# Design review: a minibinder against a SufBD protein

## The target and its site

The target is a SufBD protein from a Clostridia bacterium, and the sequence shown may be one domain of it. SufB and SufD proteins are known for their part in iron-sulfur cluster assembly.

Target sequence: MSGVTKHKVLELLQKDDTDELLCLFDRAPNRVRKYLTMATYAEDDATRKKAVNCFGWLAKKRGMSHPEFFRETIRRHIWAMNDESGNMDWLAPEIIGQIVAAQPRMFEEFASIMIEAALKEPPFYPSLRKAVKLLAGTDKNLIQHQLSRLQELGMINENEAAG

Starting binder, a 93-residue minibinder: MSEEEEKAFYIRYLRKQIRVLERLVELGGNREMEEMLEKAREALENADSLSVSQLVRIVHEARKVIRAFAFRAFDDDDDDDDPFAVFRRLFRR

A model of the two together, with the target as the first chain:
């Protein structure tokens, strides 16, 4: 499976060829995870956003068949939010949010853990806001444990929380 | 978080970024890393006179440089699929 490369994953991601990315995932899931995570470090904002969305797409299509793979992926991003080297994973909230929203019955326990970790650090707030809106739109119970704090910070309004 | 507490947070964060930049330069970094390190050190020295938004801007600039290294460091021949291992190796255990 050494045919899955950085260049190929980036090319498919930039072309929005999610069907071919899924084929690569089936062949070499660890390499696809590696290069999607790398893509969240790209200088180009569009590439970073596509990589984040692709984590959700893969979890939607393969979360049920690969539950421990996605749990490990989530745990790595949670660990990286606390990285003491000063290279925080600022997109971790929306990456985790995408995975949880794709398969909430399988991964829901991570929503509260992610939100609590992200609330401690202002650099996560832009990504957390996106994750919270996605989670609330999927199942409002996913954000219930921190709802009042999220509302106080303006990350979700009353209509989105109710709805 | 008060403005004073937020500023203190970003000063601590900038110190962490400086440690990363120092290791990258030591390992054969490029001019962009050297220039960012110099800018970050100057910002830290003058932190009392900088606003929170000015510090945040410096932190974001440093983040871009460190991010570019992380992007290049993911090697097709490397079997390690942990994207954060490269940063852990910068800080000897």
């Amino acid at each position: 499976m050494s045919g899955v490369t950085k260049h190929k994953v980036l090319e498919l991601l930039q072309k929005d060829d999610t069907d071919e990315l899924l084929c690569l995932f089936d062949r070499a899931p660890n390499r696809v995870r590696k290069y999607l995570t790398m893509a969240t470090y790209a200088e180009d904002d569009a590439t970073r956003k596509k990589a984040v969305n692709c984590f959700g797409w893969l979890a939607k299509k393969r979360g049920m068949s690969h539950p421990e793979f996605f749990r490990e992926t989530i745990r790595r991003h949670i660990w990286a939010m606390n990285d003491e080297s000063g290279n925080m994973d600022w997109l971790a909230p929306e990456i985790i949010g995408q995975i949880v929203a794709a398969q909430p019955r399988m991964f829901e326990e991570f929503a509260s853990i992610m939100i609590e970790a992200a609330l401690k650090e202002p650099p996560f707030y832009p990504s957390l806001r996106k994750a919270v809106k996605l989670l609330a739109g999927t199942d409002k119970n996913l954000i219930q444990h921190q709802l009042s704090r999220l509302q106080e910070l303006g990350m979700i309004n009353e209509n989105e929380a109710a709805g | 978080m008060s403005e004073e507490e937020e500023k203190a947070f970003y000063i601590r964060y900038l110190r962490k970024q400086i440690r990363v930049l120092e290791r990258l330069v030591e390992l054969g970094g490029n001019r962009e890393m050297e220039e960012m390190l110099e800018k970050a050190r100057e910002a830290l020295e003058n932190a009392d006179s900088l606003s929170v938004s000015q510090l945040v801007r410096i932190v974001h600039e440093a983040r871009k440089v460190i991010r570019a290294f992380a992007f290049r460091a993911f090697d097709d021949d490397d079997d390690d699929d942990d994207p954060f291992a490269v940063f852990r190796r910068l800080f000897r255990r």

The site on the target mixes greasy and charged surface. Leu10, Met38, Tyr41, Trp79, Met88, Trp90, Pro122 and Pro123 offer packing area. Lys6, Arg31, Lys34, Arg48 and Arg76 bring positive charge, while Glu43, Asp83, Glu84, Asp89 and Glu121 bring negative charge. The binder meets this surface with helix 1, helix 3, an aspartate-rich loop (residues 75 to 82) and helix 4.

All structures and outcomes below are computed, not measured: they are plausible predictions that no experiment has checked. Each round is compared with the reference, meaning the best design so far.

## Helix 3 beside Tyr41 and Arg48

Round 1 combines p.Arg67Lys and p.Asp82Lys. In the reference, binder Arg67 packs against target Tyr41 and sits near Arg48, which carries the same charge. Binder Asp82, in the loop, only grazes target Arg76. Together the substitutions are predicted to impair binding severely, and the reference stays. The model finds no placement of this variant that it trusts, so there are no new contacts to read. One plausible factor is that Lys82 puts a positive charge near Arg76, but the pair cannot be separated.

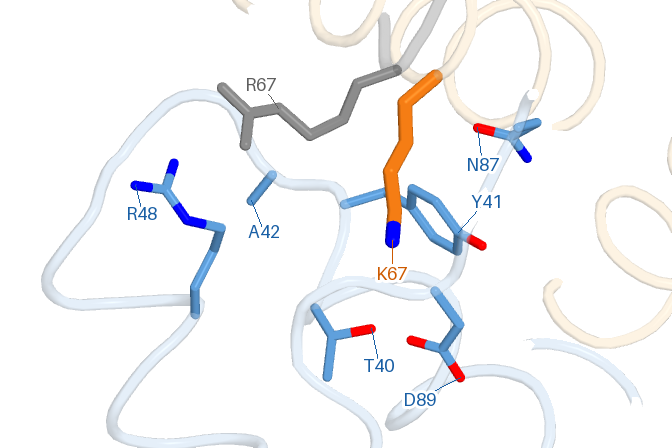
Close-up of p.Arg67Lys laid onto the earlier design's pose, with the old side chain gray, the new one orange and target residues including Tyr41 and Arg48 blue. Only one of the repeated predictions is pictured each time, with dashes for its possible hydrogen bonds; the description keeps to bonds found in a majority of the models.

Round 2 combines p.Arg67Val and p.Ala70Asn. Arg67 has the contacts just described, and binder Ala70, one helical turn further on, also packs against target Tyr41. Predicted affinity is essentially unchanged, so the pair is not carried forward. Val67 still packs on Tyr41, while Asn70 has no lasting contact. Elsewhere, binder Lys64 and Asp75 form salt bridges with target Glu43 and Lys6, but binder Phe71 loses its backbone hydrogen bond to Lys6. These gains and losses may roughly cancel.

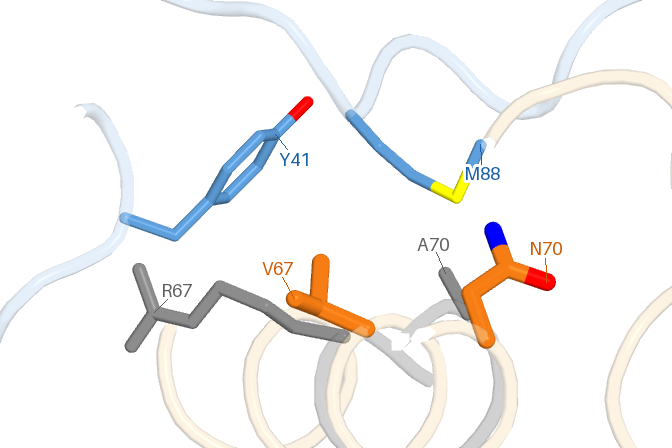
Close-up of p.Arg67Val and p.Ala70Asn, with the old binder laid onto the new pose and target residues Tyr41 and Met88 drawn.

## Helix 1 at the Pro122 edge, helix 3 at Met88

Round 3 tests p.Phe9Tyr alone. Binder Phe9, on helix 1, packs against target Glu121, Pro122 and Pro123. The substitution is predicted to improve binding, and the variant becomes the reference. Tyr9 keeps all three packing contacts and adds a hydrogen bond to Glu121. The likely reason is that the ring still suits the prolines while its new hydroxyl gives the acidic residue a polar partner.

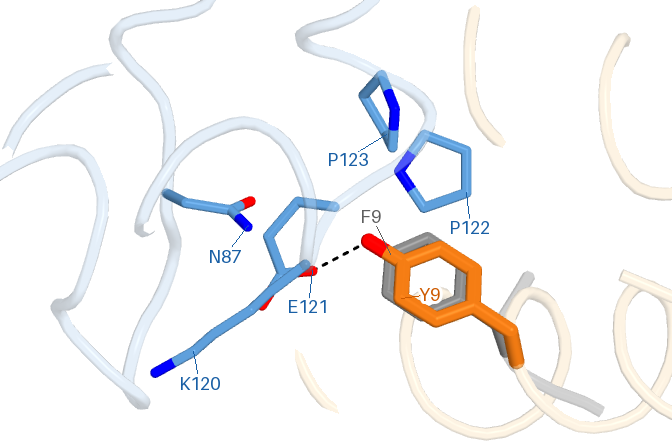
Close-up of p.Phe9Tyr beside target residues Glu121, Pro122 and Pro123.

Round 4 combines p.Ile66Val and p.Arg72Met, both on helix 3. Binder Ile66 packs on target Met88, and binder Arg72 makes only slight contact with target Lys6. Predicted binding is weaker, and the reference stays. Val66 no longer holds a steady contact with Met88, and Met72 touches Lys6 as lightly as the arginine did. The shorter valine side chain may leave Met88 poorly covered, though the paired change keeps this from being certain.

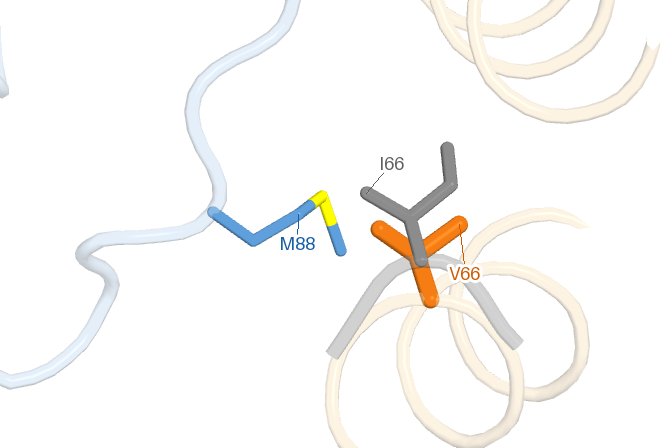
Close-up of p.Ile66Val beside target residue Met88.

## The acidic loop and its neighbors

Round 5 combines p.Tyr10Leu and p.Asp81Asn. Binder Tyr10, on helix 1, lies lightly against target Pro122 and Pro123. Binder Asp81, in the loop, packs on target Asn30, forms salt bridges with Arg33 and Arg76, and makes a backbone hydrogen bond to Arg76. Predicted affinity falls steeply, and the reference stays. Again the model offers no reliable pose. Asparagine lacks the charge needed for those salt bridges, which may contribute, but the share of each substitution is unknown.

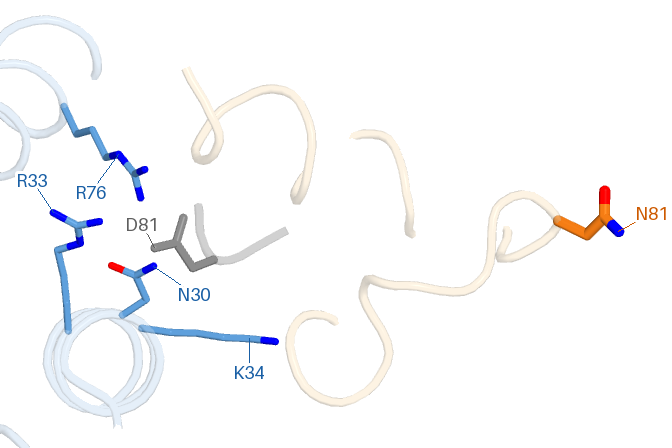
Close-up of p.Asp81Asn laid onto the earlier design's pose, near target residues Asn30, Arg33 and Arg76.

Round 6 tests p.Asp81Phe alone, at the same loop position with the same starting contacts. The substitution is predicted to diminish binding, and the reference stays. Phe81 only brushes target Lys34 and Arg76. Binder Asp79 gains a salt bridge with target Arg31, yet binder Phe71 loses contacts with Lys6 and Leu10. The probable reason is that an uncharged ring cannot replace the paired charges at Arg33 and Arg76.

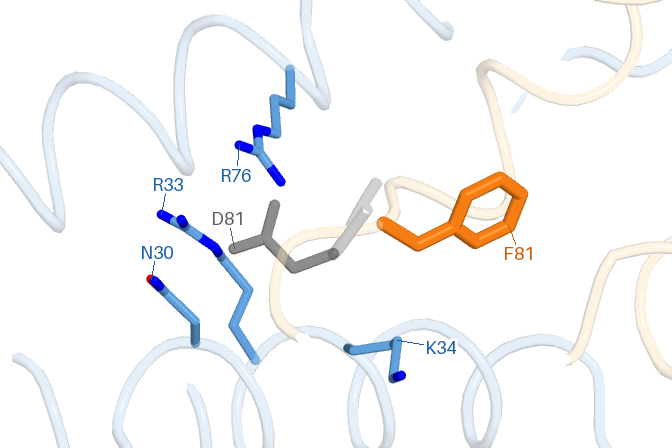
Close-up of p.Asp81Phe among target residues Asn30, Arg33, Lys34 and Arg76.

Round 7 combines p.Arg63Leu and p.Asp75Tyr. Binder Arg63, on helix 3, hydrogen-bonds through its side chain to the backbone of target Met88 and packs on Trp90. Binder Asp75 contributes a backbone hydrogen bond to target Tyr35. The pair is predicted to impair binding badly, and the reference stays. No dependable pose emerges. Leucine's side chain cannot form a hydrogen bond, so the link to Met88 could not survive, but Tyr75 may matter too.

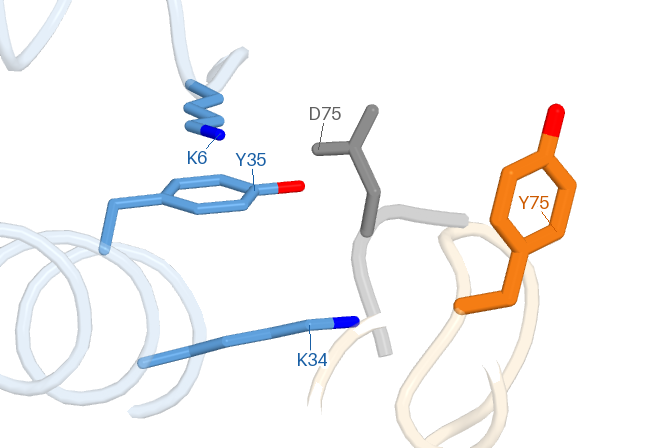
Close-up of p.Asp75Tyr near target residues Lys6, Lys34 and Tyr35.

Round 8 combines p.Tyr13Ser and p.Ala73Met. Binder Tyr13, on helix 1, hydrogen-bonds to the backbone of target Asn87 and to Trp90, and it packs on Asn87, Trp90 and Pro123. Binder Ala73 has no steady contact with the target. Predicted binding is far weaker, and the reference stays. Ser13 keeps none of those contacts, and Met73 adds none. Binder Gln17 and Arg63 pick up hydrogen bonds to the backbone of target Gly86, without evident compensation. Serine is probably too small to fill the tyrosine's place, although the round does not isolate it.

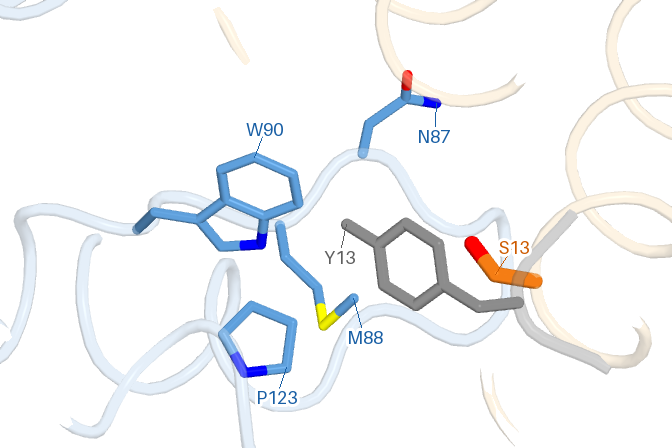
Close-up of p.Tyr13Ser beside target residues Asn87, Met88, Trp90 and Pro123.

## Helix 4 over Tyr41 and Ala80

Round 9 combines p.Phe84His and p.Phe87Leu, both on helix 4. Binder Phe84 packs broadly on target Thr37, Tyr41, His77, Trp79, Ala80 and Asp89, while binder Phe87 packs on Met88. The pair is predicted to boost binding, and it is carried forward as the new reference. His84 packs on fewer residues (Tyr41, Ala80 and Asp89) but gains a hydrogen bond to Tyr41. Leu87 has no steady target contact here. A polar ring may suit this mixed surface better than a purely greasy one, but the credit cannot be divided between the two substitutions.

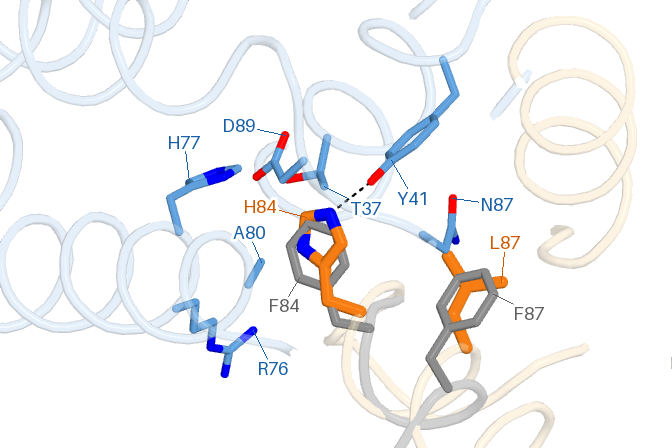
Close-up of p.Phe84His and p.Phe87Leu near target residues Tyr41, Ala80, Asn87 and Asp89.

Round 10 tests p.Asp81Phe alone on the new reference. Binder Asp81 still forms salt bridges with target Arg33 and Arg76 and a backbone hydrogen bond to Arg76. The substitution is predicted to weaken binding, and the reference stays. Phe81 has only a slight contact with Lys34. A new salt bridge between binder Lys16 and target Glu84 does not appear to make up the difference. As before, losing the charge pairing is the likeliest explanation.

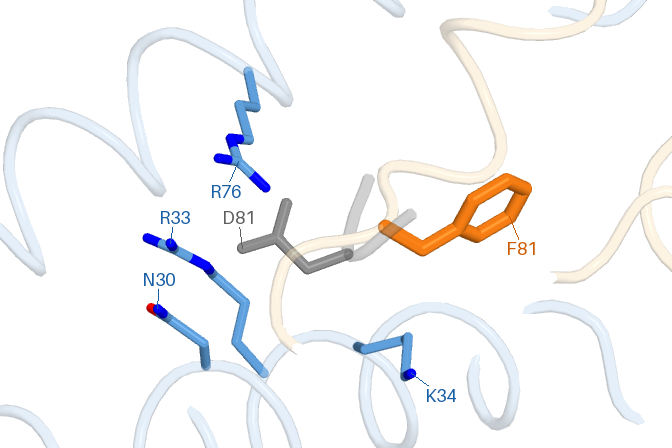
Close-up of p.Asp81Phe on the updated design, with target residues Arg33, Lys34 and Arg76 drawn.

## Helix 3 from Arg48 to Trp90

Round 11 tests p.Arg67Glu alone. Binder Arg67 packs on target Tyr41, with the like charge of Arg48 close by. Predicted affinity falls sharply, and the reference stays. Glu67 packs on Tyr41 and also on Met88, while binder Ala70 loses its contact with Tyr41. By charge alone, glutamate should suit Arg48 better, yet no salt bridge appears. The contacts do not explain so large a loss.

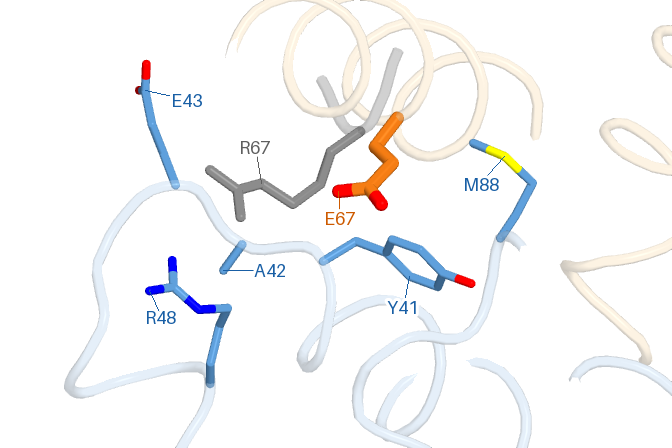
Close-up of p.Arg67Glu near target residues Tyr41, Arg48 and Met88.

Round 12 combines p.Arg63Leu and p.Asp81Glu. Arg63 holds the backbone of target Met88 by a hydrogen bond and packs on Trp90, and Asp81 has its salt bridges with Arg33 and Arg76. Together the substitutions are predicted to impair binding greatly, and the reference stays. Leu63 packs on Asn87 and Trp90 but has no hydrogen bond. Glu81 retains the negative charge, yet it only skims Lys34 and Arg76. Loss of polar contacts at both positions is a reasonable inference, with no way to apportion it.

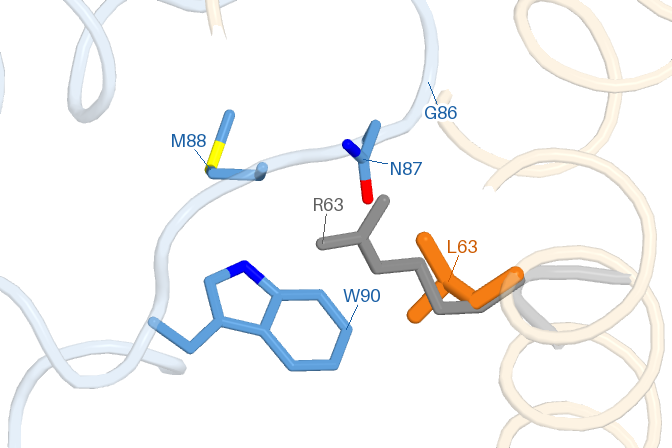
Close-up of p.Arg63Leu, with the old binder laid onto the new pose and target residues Asn87, Met88 and Trp90 drawn.

Round 13 combines p.Ile11Thr and p.Arg63Tyr. Binder Ile11, on helix 1, has no steady target contact, and Arg63 has the contacts given above. Predicted binding is stronger, and the variant becomes the reference. Tyr63 keeps the hydrogen bond to the backbone of Met88 and the packing on Trp90, and it adds packing on Met88. Thr11 still does not touch the target. An aromatic side chain that can also hydrogen-bond plausibly fits this patch, though any contribution from Thr11 remains unresolved.

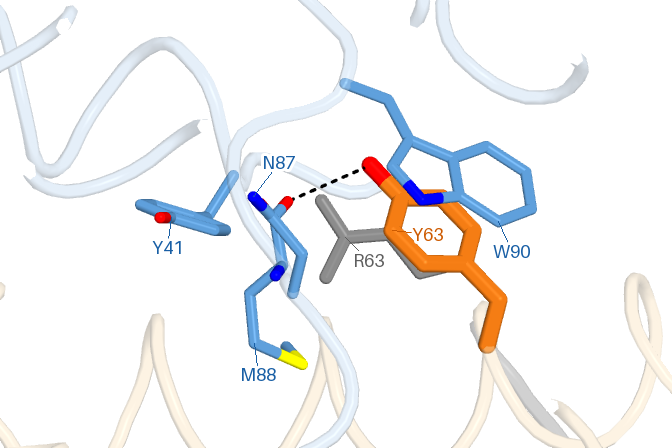
Close-up of p.Arg63Tyr beside target residues Asn87, Met88 and Trp90.

Round 14 combines p.Tyr63Ser and p.Asp76Glu. Tyr63 has the contacts just described. Binder Asp76, in the loop, hydrogen-bonds through its side chain to the backbone of target Lys6 and to Tyr35. The pair is predicted to diminish binding strongly, and the reference stays. Ser63 makes only glancing contact with Gly86 and Asn87, and Glu76 has no steady contact at all. Serine lacks the ring, and the longer glutamate may not fit where aspartate did, but the two effects are not separated.

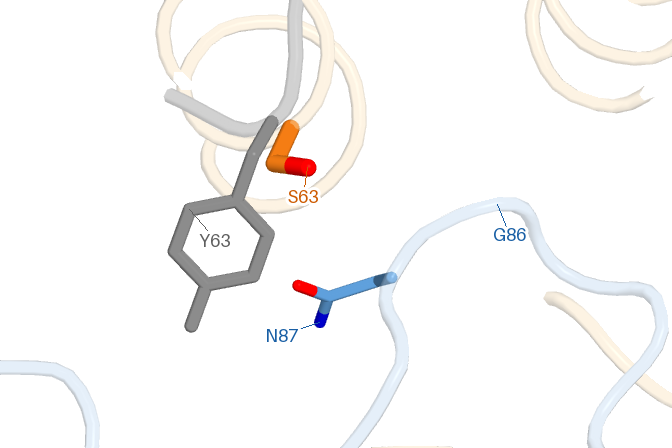
Close-up of p.Tyr63Ser, with the old binder laid onto the new pose and target residues Gly86 and Asn87 drawn.

## The loop and the outer positions of helix 3

Round 15 tests p.Asp75Ala alone. Asp75 reaches target Lys34 through a backbone hydrogen bond, not through its side chain. Predicted affinity holds level, and the reference stays. Ala75 lies lightly against Tyr35 and Met38, and the backbone hydrogen bond is no longer modelled. The aspartate side chain probably contributes little here.

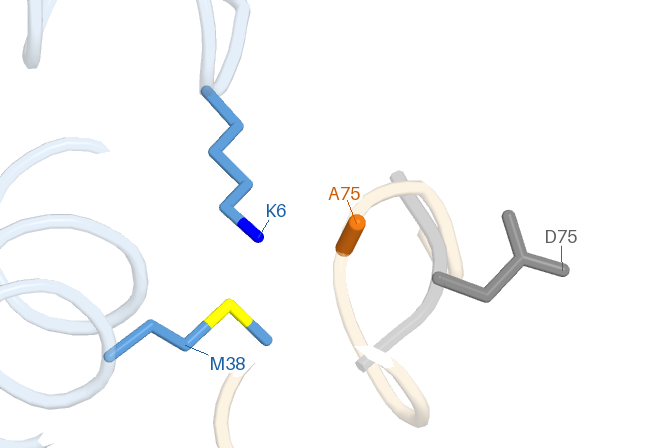
Close-up of p.Asp75Ala near target residues Lys6 and Met38.

Round 16 tests p.Ala68Arg alone. Binder Ala68, on helix 3, has no steady target contact. The substitution is predicted to leave binding much as it was, and the reference stays. Arg68 forms a salt bridge with target Glu43, and binder Asp76 gains packing on Thr5. Charged groups give up water when they pair, which may offset the gain.

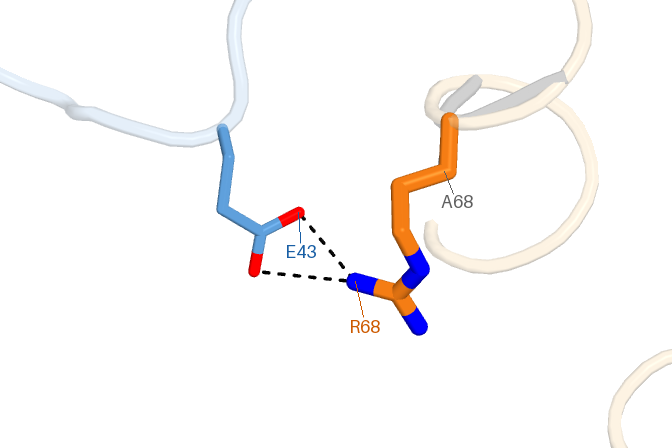
Close-up of p.Ala68Arg beside target residue Glu43.

Round 17 combines p.Lys64Leu and p.Asp81Phe. Binder Lys64 has no steady target contact. In this reference, Asp81 packs on target Asn30 and makes a backbone hydrogen bond to Arg76, but its earlier salt bridges are no longer modelled. Predicted binding shows no clear change, and the reference stays. Leu64 barely meets Arg48, while Phe81 packs on Lys34. Tyr63 loses its contacts with Met88, but binder Tyr10 and Tyr13 gain packing on Pro122, Pro123 and Met88. With no salt bridges left to break, Phe81 may have less to lose than before, although Lys64Leu could also play a part.

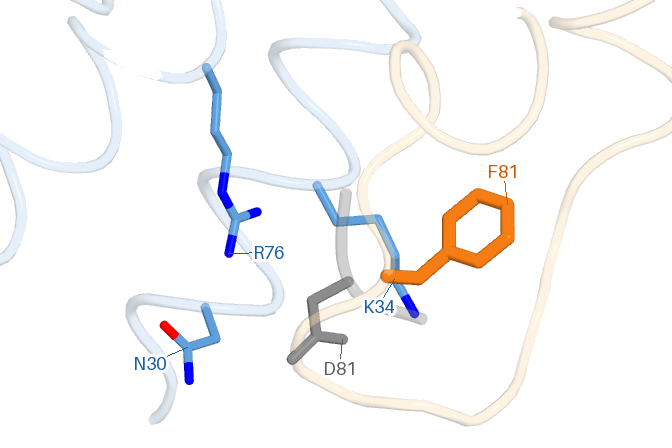
Close-up of p.Asp81Phe in the variant that also carries p.Lys64Leu, with target residues Asn30, Lys34 and Arg76 drawn.

## The resulting design

The best design overall is the reference set in round 13. It carries p.Phe9Tyr, p.Ile11Thr, p.Arg63Tyr, p.Phe84His and p.Phe87Leu, and its predicted binding is far stronger than that of the starting binder. The model is confident in its pose, but whether it binds in reality is unknown.

Final binder sequence: MSEEEEKAYYTRYLRKQIRVLERLVELGGNREMEEMLEKAREALENADSLSVSQLVRIVHEAYKVIRAFAFRAFDDDDDDDDPHAVLRRLFRR

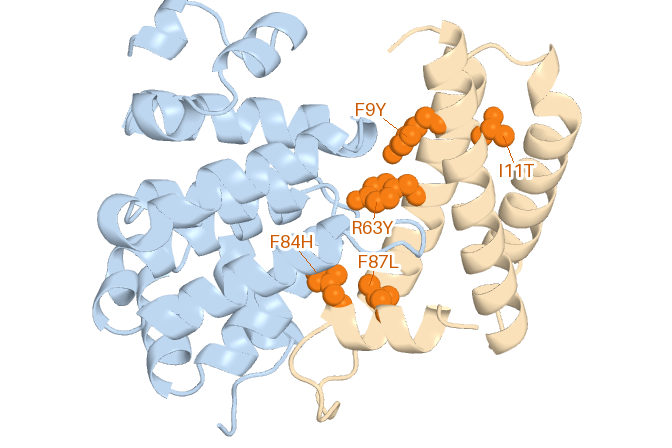
The whole final complex, with the target pale blue, the binder pale orange and the side chains that differ from the start shown as orange spheres.

## What this target wants from a binder

The predictions favor aromatic side chains that also carry a polar group. The clearest case is position 9, where tyrosine alone improves on phenylalanine beside Glu121, Pro122 and Pro123. Tyrosine also looks valuable at 13 and 63, around Met88 and Trp90. Serine at either position, and leucine at 63, appear only in pairs that fare much worse. Histidine at 84, facing Tyr41, is favored together with leucine at 87.

On helix 3, the predictions favor keeping isoleucine at 66 to cover Met88, though valine was tried only in a pair. They also advise against glutamate at 67, despite nearby Arg48. Valine there is tolerated alongside asparagine at 70.

In the loop, aspartate at 81 is favored while it pairs with Arg33 and Arg76; phenylalanine alone weakens predicted binding twice in that setting. With Tyr63 in place and those salt bridges absent, phenylalanine is tolerated alongside leucine at 64. Aspartate at 76 seems worth keeping for Lys6 and Tyr35, with the doubt that its only replacement came in a pair. Position 75 accepts alanine and position 68 accepts arginine, both without predicted gain, so neither looks like a promising place to seek affinity.